# Fitting a Nanobody to the Helical Face of a Tail Assembly Chaperone

The target is a tail assembly chaperone from Bacillaceae, or possibly one domain of it. The binder is a nanobody, a single antibody domain that reaches its target mainly through three loops, CDR1, CDR2 and CDR3.

Target sequence: MAELIIDDKTYQAKATFKFEKLANERYSESGGQDIGGFMSIYLGLLQFDSLSLLAFWDCALQHYKKDRPSIDAIEDKLEELIEEDSEQPFKDVFGVLDDSGFFRKRVKDIWTELEKEEPEREEETPEQAKEREDQKKMIEFMKKRREELKEQTSTK

Starting nanobody: QVQLQESGGGLVQAGGSLRLSCAASGTRGMILDMGWYRQAPGKERELVASIDILLDANYADSVKGRFTISRDNAKNTVYLQMNSLKPEDTAVYYCAVEAGDVIRRVRSEYYWGQGTQVTVSS

Computed backbone of the complex, before any changes:
């Protein structure tokens, strides 16, 4: 269970329909290949991206409606937590998405897509071969990170 | 933009040790490769050691067994522990990182530090 304490109030993160709606509204990638807001936040957490951590809490506290803390208050608290420990804030929240029954299919679909291998082309340039190898390394890194985060969550 | 903060160079006696560090900030996506290059006066810049995101390291033959590269992916920082230093290790050492987002197909780019002087006296 992930929590933030702001001004002596405890706020619990929740995997909800409101999470998904805001993620898709505010945090979807634009450009050539459109990534949904949930996927963007999920992959960003695996990379310890601080803006993805902020987006996570922005979405995860929507179930409080008017009683939620302001985005500025969330930012200030996260800056404090990250300064104290650059990794723990990400470790604390990952299970809200990865262990959620509500998001189970989306998490499965993300990994199915990431683990899909492109075959080597007969006439790859050196640059194309490097890009394919880099993609493989990144996917392997994120798989390793996910397993590490799953182990840490289960020890609580 | 991307910034590389190098530290740890200096003057040391032969047989001594130094530890270089380089912290990267302002990157988009992930840092795929990190490494150290060096350039002695009148010579071309050469790879000393590199380490990828999976922590697999590669070393120039001239430094194997004496230098150890490592990285901290959470801090985007690369380290070079230099032991048993010799006068021929004297050079400007440059941090280099390759950063990009290969999942979103953003092309990776290489970034270079300003360099730090390492001088090994006999």
């Amino acid at each position: 269970m992930a929590e933030l304490i702001i001004d002596d109030k405890t706020y619990q993160a929740k995997a909800t329909f409101k999470f998904e709606k805001l993620a898709n509204e505010r945090y979807s990638e634009s450009g050539g290949q459109d990534i949904g807001g949930f996927m963007s936040i999920y992959l960003g957490l695996l990379q310890f991206d601080s803006l993805s951590l902020l987006a996570f809490w922005d979405c995860a506290l929507q179930h409080y409606k008017k009683d939620r803390p302001s985005i500025d208050a969330i930012e200030d608290k996260l800056e404090e937590l990250i300064e104290e420990d650059s990794e723990q804030p990400f470790k604390d929240v990952f299970g809200v998405l990865d262990d959620s029954g509500f998001f189970r299919k989306r998490v499965k679909d993300i990994w199915t897509e990431l683990e899909k291998e492109e075959p080597e082309r007969e006439e790859e340039t050196p640059e194309q071969a490097k890009e394919r190898e880099d993609q493989k390394k990144m996917i392997e890194f994120m798989k390793k990170r996910r397993e590490e985060l799953k182990e840490q969550t289960s020890t609580k | 933009q991307v910034q590389l903060q190098e530290s740890g160079g200096g003057l040391v006696q032969a047989g001594g040790s130094l530890r270089l560090s380089c912290a990267a900030s302002g990157t988009r996506g992930m840092i795929l490769d990190m490494g150290w290059y060096r350039q002695a006066p009148g010579k071309e810049r050469e790879l000393v050691a590199s380490i990828d995101i999976l922590l697999d390291a590669n070393y120039a033959d001239s430094v194997k067994g004496r230098f150890t590269i490592s990285r901290d992916n959470a801090k985007n920082t690369v380290y070079l522990q230099m032991n048993s230093l010799k006068p021929e290790d004297t050079a400007v050492y440059y941090c280099a990182v390759e950063a990009g987002d290969v999942i979103r197909r953003v092309r990776s780019e290489y970034y270079w530090g300003q360099g730090t002087q390492v001088t090994v006296s006999s």

Residues are numbered sequentially along each chain shown. The site is mostly helical, and its difficulty is that it is greasy and charged at once. The target's Met39, Leu43, Leu114, Met138 and Phe141 offer oily surface, while its Lys130 and Lys137 sit among acids such as Glu113, Asp134 and Glu140. A binder must cover the oil without stranding charges or setting like beside like.

In the starting model, the binder's Met30, Ile53 and Leu54 cover the area around the target's Phe141, and Asp52 pairs with its Lys137. CDR3 supplies Val102 and Ile103 for the oily patches and several arginines for the acids. Every structure and every outcome described here was computed, not measured at the bench.

## Arg105→Phe/Arg107→Tyr

This design paired two CDR3 changes, each swapping an arginine for an aromatic residue. It was less likely to bind than the start, by the model. Arg107 had formed a salt bridge with the target's Glu127, while Arg105 only grazed Gln33 and Gln135. The variant had no trustworthy placement, so its new contacts are unknown. One plausible reason is that neither aromatic ring can replace a positive charge near an acid.

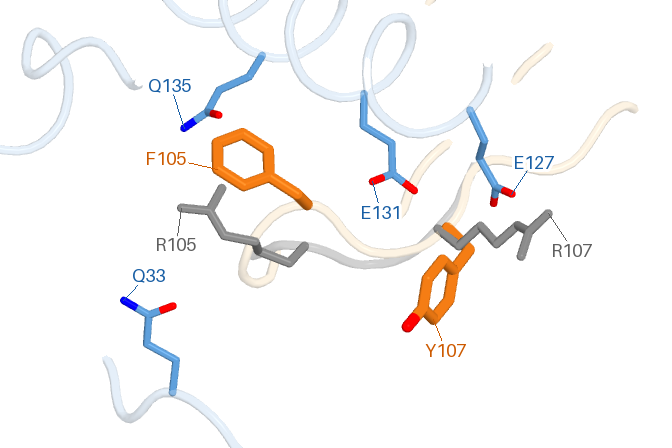
Arg105→Phe/Arg107→Tyr laid onto the earlier design's pose, with the old side chains in gray, the new ones in orange and the target's Gln33, Glu127, Glu131 and Gln135 in blue. In every panel, a dashed line is a polar contact in that particular model; the description keeps to bonds found in a majority of the models.

## Asp52→Thr/Ile53→Thr/Leu54→Ile

Starting again from the original nanobody, this design changed three neighbors in CDR2. The combination was predicted to be very harmful. Asp52 had paired with the target's Lys137, Ile53 had covered Lys137 and Phe141, and Leu54 had reached Lys137, Glu140 and Phe141. The model gave no reliable replacement pose. Losing a negative charge and an oily side chain together probably hurt, though the three effects can't be separated.

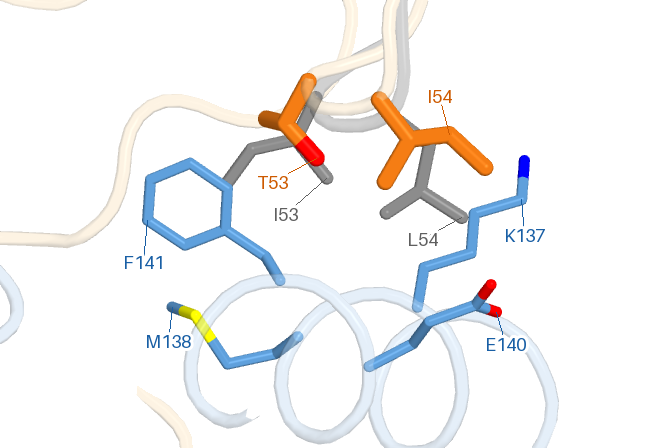
Ile53→Thr and Leu54→Ile laid onto the earlier design's pose, beside the target's Lys137, Met138, Glu140 and Phe141.

## Arg104→Asn/Arg105→Tyr

Here two adjacent CDR3 arginines were replaced, again in the starting nanobody. The design was predicted to be harmful. Arg104 had paired with the target's Glu29 and rested against Ile35; Arg105 had made only light contact with Gln33 and Gln135. With the new pose uncertain, the clearest suspect is the charge lost opposite Glu29, since asparagine is neutral.

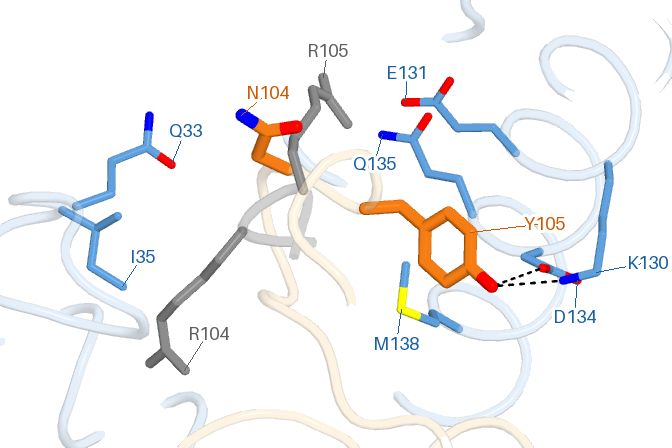
Arg104→Asn/Arg105→Tyr near the target's Gln33, Ile35, Lys130, Glu131, Asp134, Gln135 and Met138.

## Leu54→Pro/Arg105→Gly

This design put proline in CDR2 and glycine in CDR3 of the starting nanobody. By the model, it was less likely to bind. Leu54 had lain against the target's Lys137, Glu140 and Phe141, whereas Arg105 had little contact to lose. The model couldn't place the variant with confidence. Proline restricts the backbone and is smaller than leucine, which may have disturbed the CDR2 contact.

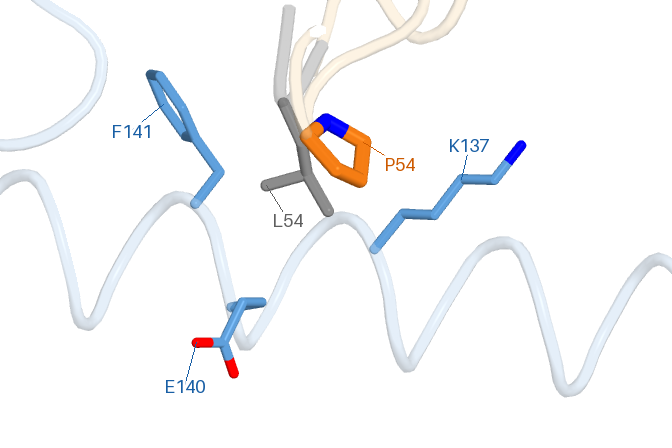
Leu54→Pro beside the target's Lys137, Glu140 and Phe141.

## Leu32→Ile/Arg107→Pro/Ser108→Ala

One CDR1 change and two CDR3 changes were made together in the starting nanobody. They were predicted to be harmless, with no clear gain either, so the start was kept. Ile32 held the old contact with the target's Asp134 and added Met138, and Met30 gained Met142. Against that, Pro107 gave up the salt bridge to Glu127, and Ala108 lost a faint touch on Lys130 and Asp134. Greasy gains and polar losses may have roughly cancelled.

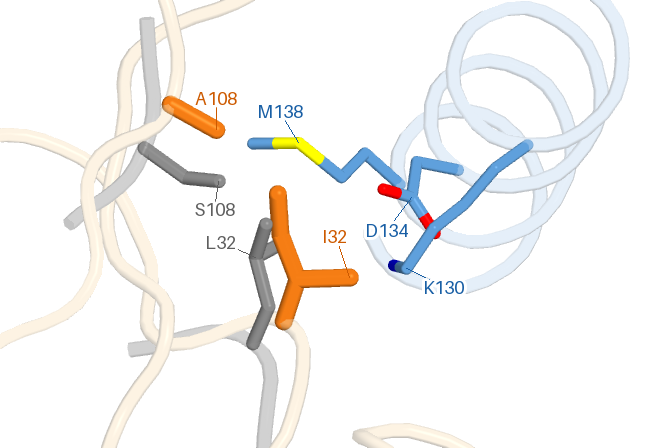
Leu32→Ile and Ser108→Ala near the target's Lys130, Asp134 and Met138.

## Leu54→Arg/Arg105→Leu

This design moved an arginine into CDR2 and took one out of CDR3, still in the starting nanobody. The pair was predicted to be very harmful. Leu54 had been an oily contact for the target's Phe141, and it also lay against Lys137. The new pose was unreliable, but an arginine there would bring positive charge close to that lysine, a likely source of repulsion.

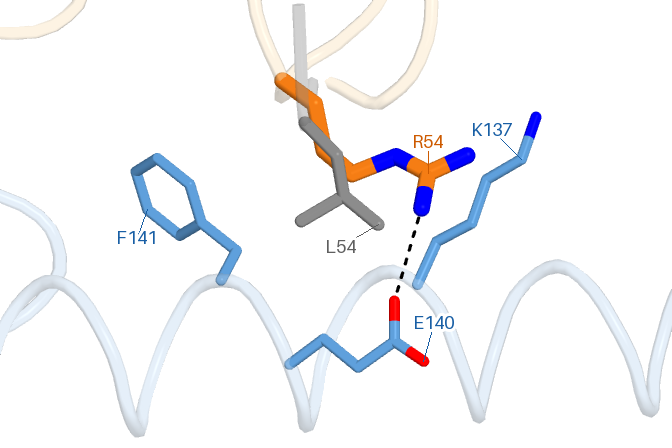
Leu54→Arg beside the target's Lys137, Glu140 and Phe141.

## Met30→Val/Leu54→Tyr/Ile103→Leu

The next design altered one residue in each CDR of the starting nanobody. It was predicted to be harmful, and the whole binder shifted on the target. Leu103 found a good oily pocket among Ile35, Met39, Leu43 and Leu114. Val30, however, lost Phe141, and Tyr54 kept only light contact with Lys137 and Glu140. The weakened hold on Phe141 may have outweighed the gain in CDR3.

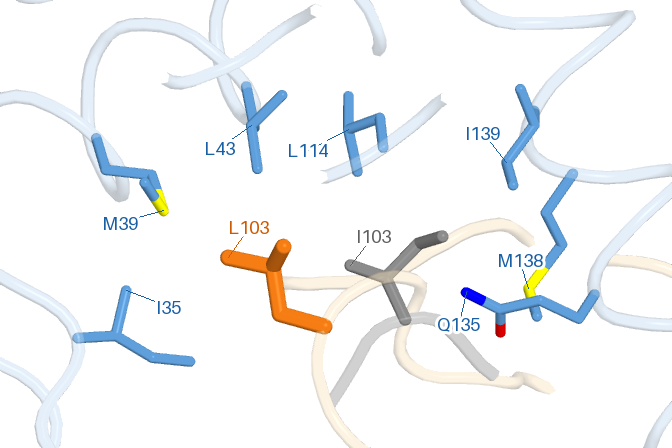
Ile103→Leu among the target's Ile35, Met39, Leu43, Leu114, Gln135, Met138 and Ile139.

## Asp101→Ser/Glu109→Leu

Two acidic CDR3 residues were neutralized in the starting nanobody. The result was predicted to be neither helpful nor harmful, and the start stayed in place. Neither acid had held a steady contact, and their replacements added almost nothing directly. The pose did shift: Arg104 lost the target's Glu29 while Arg105 gained a salt bridge with Glu118. That trade of one charge pair for another may explain the even result.

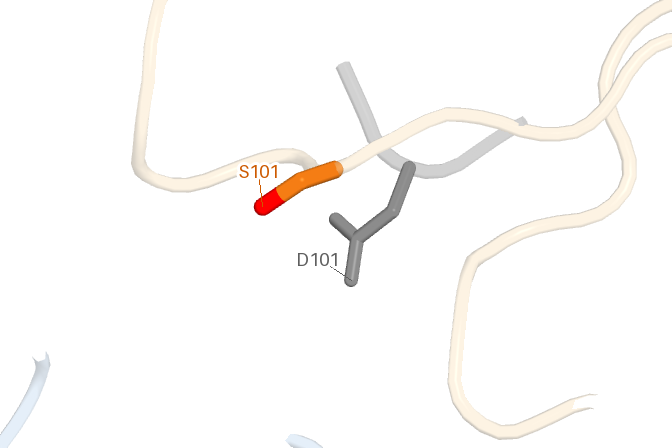
Asp101→Ser, where no target residue lies close enough to be drawn.

## Leu32→Ile/Val106→Gly/Arg107→Pro

This design changed CDR1 and two neighboring CDR3 positions in the starting nanobody. It was predicted to be helpful, and became the best design so far. Ile32 touched both Asp134 and Met138 of the target. Gly106 and Pro107 each only brushed Glu131, but Val102 gained Leu114 and a hydrogen bond from its own backbone to Gln135. Reshaping the loop with glycine and proline may have allowed this. Two of the three changes had earlier made no difference alongside Ser108→Ala, which points to Gly106 without proving its role.

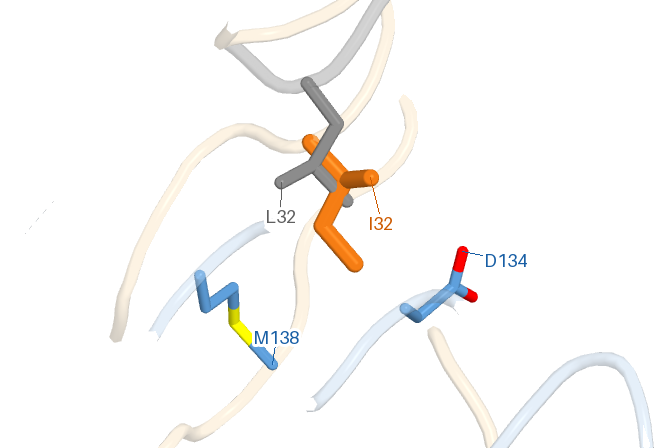
Leu32→Ile beside the target's Asp134 and Met138.

## Ile32→Asn/Asp101→Trp/Arg104→Tyr

Built on that new best, this design put a polar residue in CDR1 and two aromatic ones in CDR3. It was predicted to be very harmful. Ile32 had covered Asp134 and Met138, Asp101 had touched Gln135 and Met138 lightly, and Arg104 had paired with the target's Glu29 and hydrogen-bonded to Gln33. No dependable pose emerged. The loss of both an oily contact and a charge pair is a reasonable explanation, and bulky Trp101 may have added crowding.

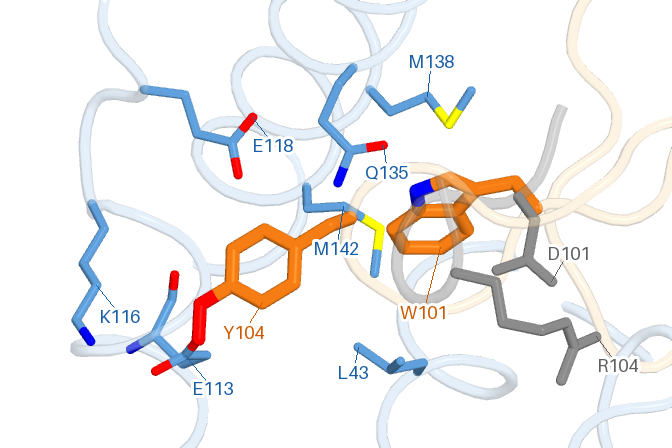
Asp101→Trp/Arg104→Tyr near the target's Leu43, Glu113, Lys116, Glu118, Gln135, Met138 and Met142.

## Gly29→Asp/Tyr110→Arg

This design added an acid in CDR1 and a base late in CDR3. It was more likely to bind, by the model, and both changes were carried forward. Neither new side chain held a steady contact, and Tyr110 gave up a hydrogen bond to the target's Lys130. The gains were nearby: Arg28 paired with Asp49, and Asp33 paired with Lys130, though close to the like-charged Asp134. These new charge pairs may account for the improvement, but which change brought them is unclear.

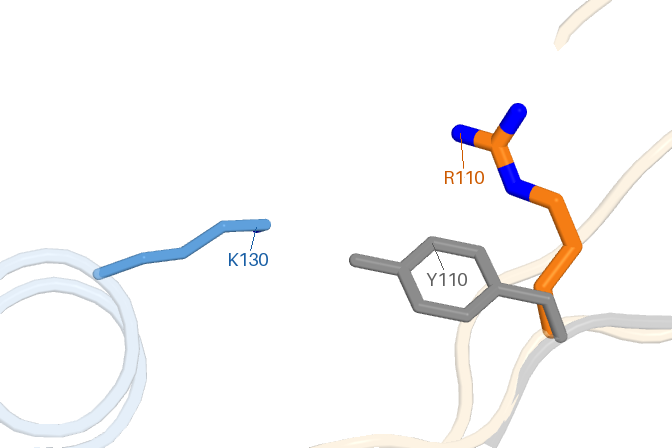
Tyr110→Arg near the target's Lys130.

## Ile32→Tyr/Ile53→Asn/Arg104→Lys

One residue in each CDR was changed in the improved nanobody. The set was predicted to be very harmful. Tyr32 still covered the target's Asp134 and Met138, so lost contact there isn't the explanation. Asn53 kept Phe141 but let go of Lys137, and Val102 lost its backbone hydrogen bond to Gln135. Polar asparagine is a poor match for greasy Phe141, which may be part of the cause.

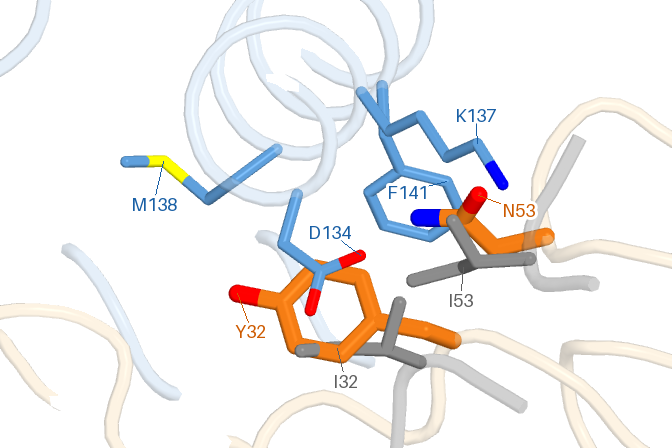
Ile32→Tyr/Ile53→Asn near the target's Asp134, Lys137, Met138 and Phe141.

## Ile32→Leu/Pro107→Arg

This design returned two positions to their starting residues while keeping the other accepted changes. It was predicted to be harmful. Leu32 covered the same Asp134 and Met138 as isoleucine, and Arg107 even gained a backbone hydrogen bond to the target's Glu131. Elsewhere, the binder's Asp72 came close to Glu87, setting two negative charges side by side. That repulsion may have contributed, but the contacts offer no full explanation.

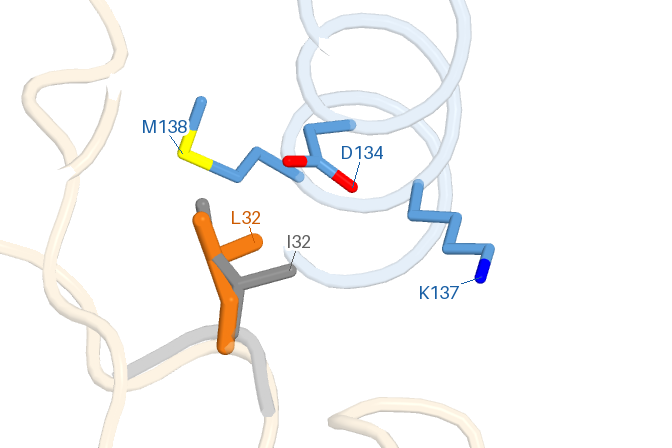
Ile32→Leu beside the target's Asp134, Lys137 and Met138.

## Asp52→Gln/Ile53→Val/Val102→Met

Two CDR2 changes were joined to one in CDR3. Together they were predicted to be harmful. Gln52 swapped the salt bridge with the target's Lys137 for a hydrogen bond, and Val53 kept Phe141 but not Lys137. Met102 moved from Leu114, Met138 and Ile139 to Leu43, Gln47 and Met142, losing its backbone bond to Gln135. The missing negative charge opposite Lys137 is a likely contributor, alongside the displaced CDR3 contact.

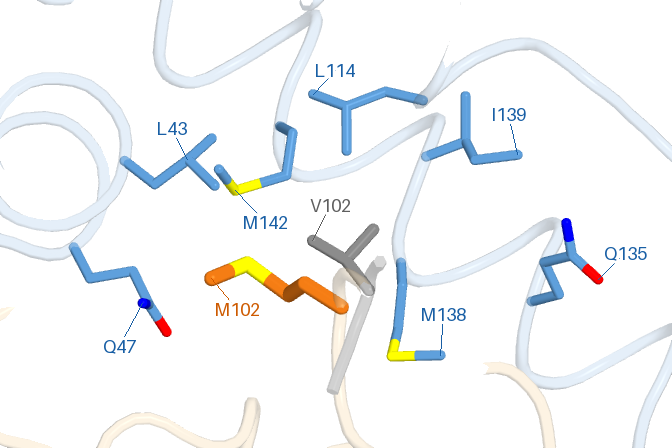
Val102→Met among the target's Leu43, Gln47, Leu114, Gln135, Met138, Ile139 and Met142.

## Arg28→Leu/Ile53→Val/Gly106→Ala

This design trimmed or neutralized one position in each CDR. It was predicted to be very harmful. Val53 kept both of its predecessor's contacts and Ala106 still brushed the target's Glu131. The marked loss was at Arg28, which had paired with Glu29 and Asp49 and hydrogen-bonded to Ser52. Leucine can't form those charge pairs, which probably mattered, although the other two changes may have contributed.

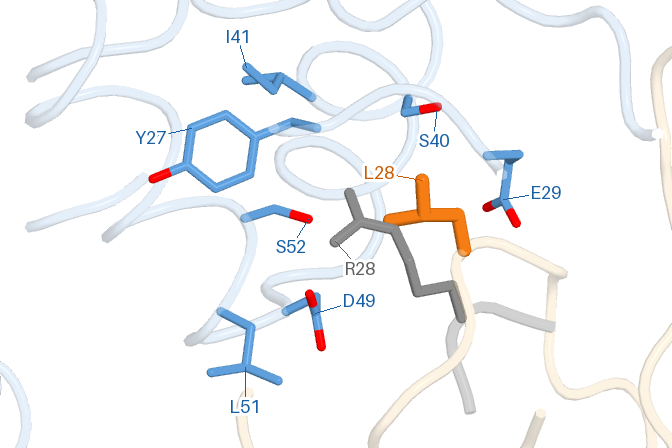
Arg28→Leu near the target's Tyr27, Glu29, Ser40, Ile41, Asp49, Leu51 and Ser52.

## Val102→Lys/Arg104→Gln/Arg105→Tyr

Three CDR3 positions were changed at once. The combination was predicted to be very harmful. Val102 had covered Leu114, Met138 and Ile139; Lys102 instead paired with the target's Glu29 and lay against Gln47. Tyr105 lost hydrogen bonds to the backbone of Glu113, Leu114 and Lys116. Trading an oily contact for a charged one probably suited this patch badly.

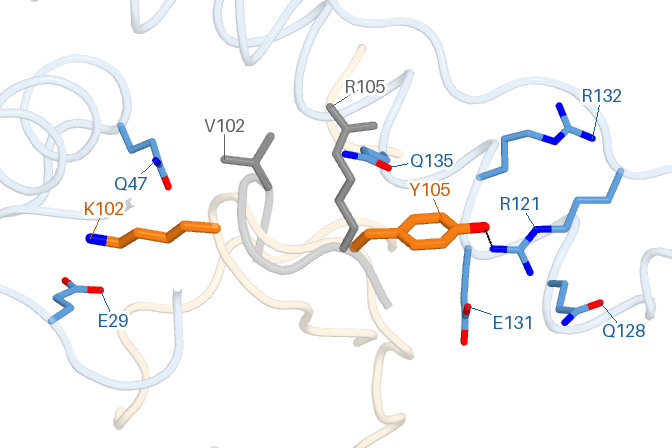
Val102→Lys/Arg105→Tyr near the target's Glu29, Gln47, Arg121, Gln128, Glu131, Arg132 and Gln135.

## Asp101→Ser/Ile103→Val/Ser108→Ala

This design made three modest CDR3 side chains smaller or less polar. It was predicted to be helpful and became the best design so far. Asp101 had sat near the target's like-charged Glu29; Ser101 instead touched Gln135 and Met138 lightly. Val103 kept Ile35 but lost Met39, Leu43 and Leu114, while Ala108 changed little. Relief of the Asp101 repulsion is the likeliest benefit, and it fits the neutral result of the same change earlier, when Asp101 had no such neighbor.

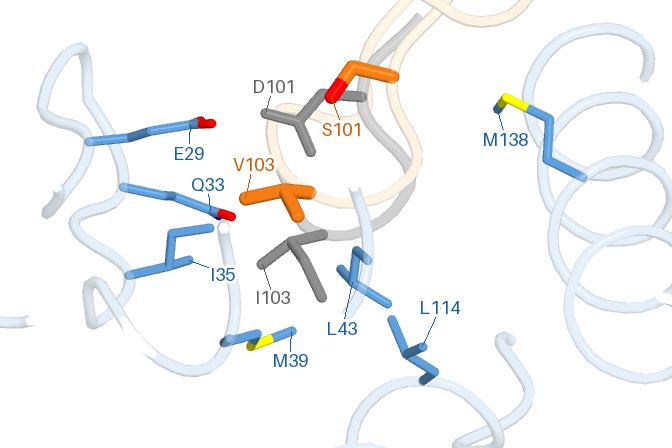
Asp101→Ser/Ile103→Val near the target's Glu29, Gln33, Ile35, Met39, Leu43, Leu114 and Met138.

## Arg28→Val/Gly100→Thr/Gly106→Asn

This design removed a CDR1 charge and filled two CDR3 glycines. It was predicted to be very harmful. Val28 kept none of Arg28's steady contacts with Asp49, Leu51 and Ser52. Thr100 gained contact with the target's Met138, yet Val102 lost Ile139 and its backbone bond to Gln135. Loss of the positive charge beside Asp49 is a probable factor, with the glycine replacements possibly disturbing the loop.

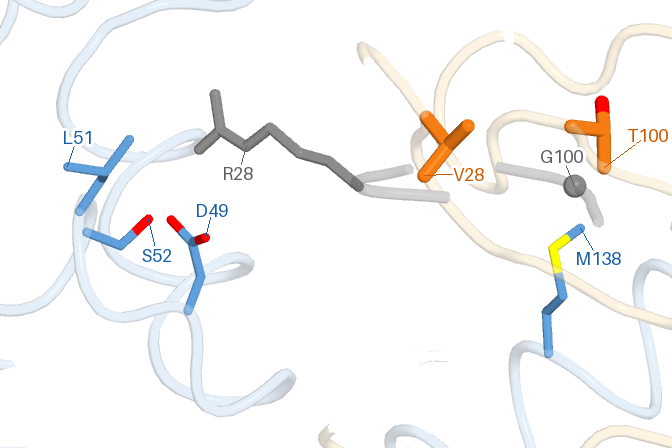
Arg28→Val/Gly100→Thr near the target's Asp49, Leu51, Ser52 and Met138.

## The overall best, and what this target wants

The overall best was the design that introduced Ser101, Val103 and Ala108, on top of Asp29, Ile32, Gly106, Pro107 and Arg110. It was predicted to be far better than the start, with a confidently modelled interface.

Final nanobody: QVQLQESGGGLVQAGGSLRLSCAASGTRDMIIDMGWYRQAPGKERELVASIDILLDANYADSVKGRFTISRDNAKNTVYLQMNSLKPEDTAVYYCAVEAGSVVRRGPAERYWGQGTQVTVSS

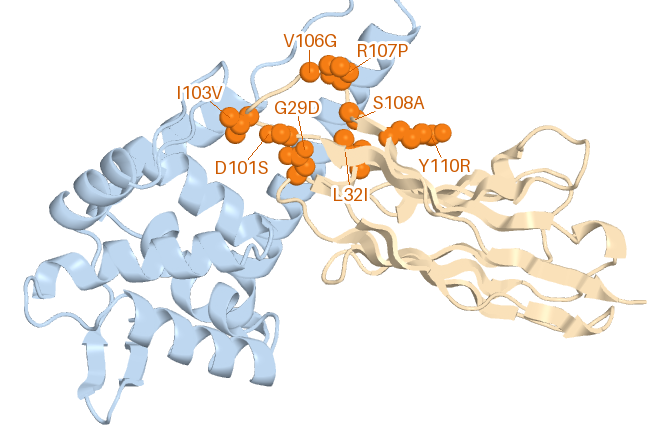
The whole final complex, with the target in pale blue, the binder in pale orange and the side chains that differ from the start as orange spheres.

The predictions favor an oily center flanked by well-placed charges. Met30, Ile53 and Leu54 cover the target's Phe141, and every replacement tried at these positions came in a losing design, even valine at 53 and isoleucine at 54. Val102 serves the patch around Leu114 and Met138, where neither methionine nor lysine fared well. Ile32 belongs to the best design, although Leu32 and Tyr32 made the same contacts, so its advantage remains unexplained.

Around that center, an acid at 52 suits the target's Lys137, and Asp33 can pair with Lys130 and Lys137. Arg28 suits Asp49, and Arg105 suits Glu118. Designs that neutralized positions 28, 52 or 105 all lost, but always with other changes present. Arg104 is a puzzle: all its replacements were in losing designs, yet it makes no steady contact in the final model.

In CDR3, the predictions favor Gly106 with Pro107, and small residues at 101 and 108. What to avoid is polar or charged side chains against the oily center, acids near the target's Glu29, and bulk at 101. Because the changes were tested in groups, these are leads to test one at a time, not settled rules.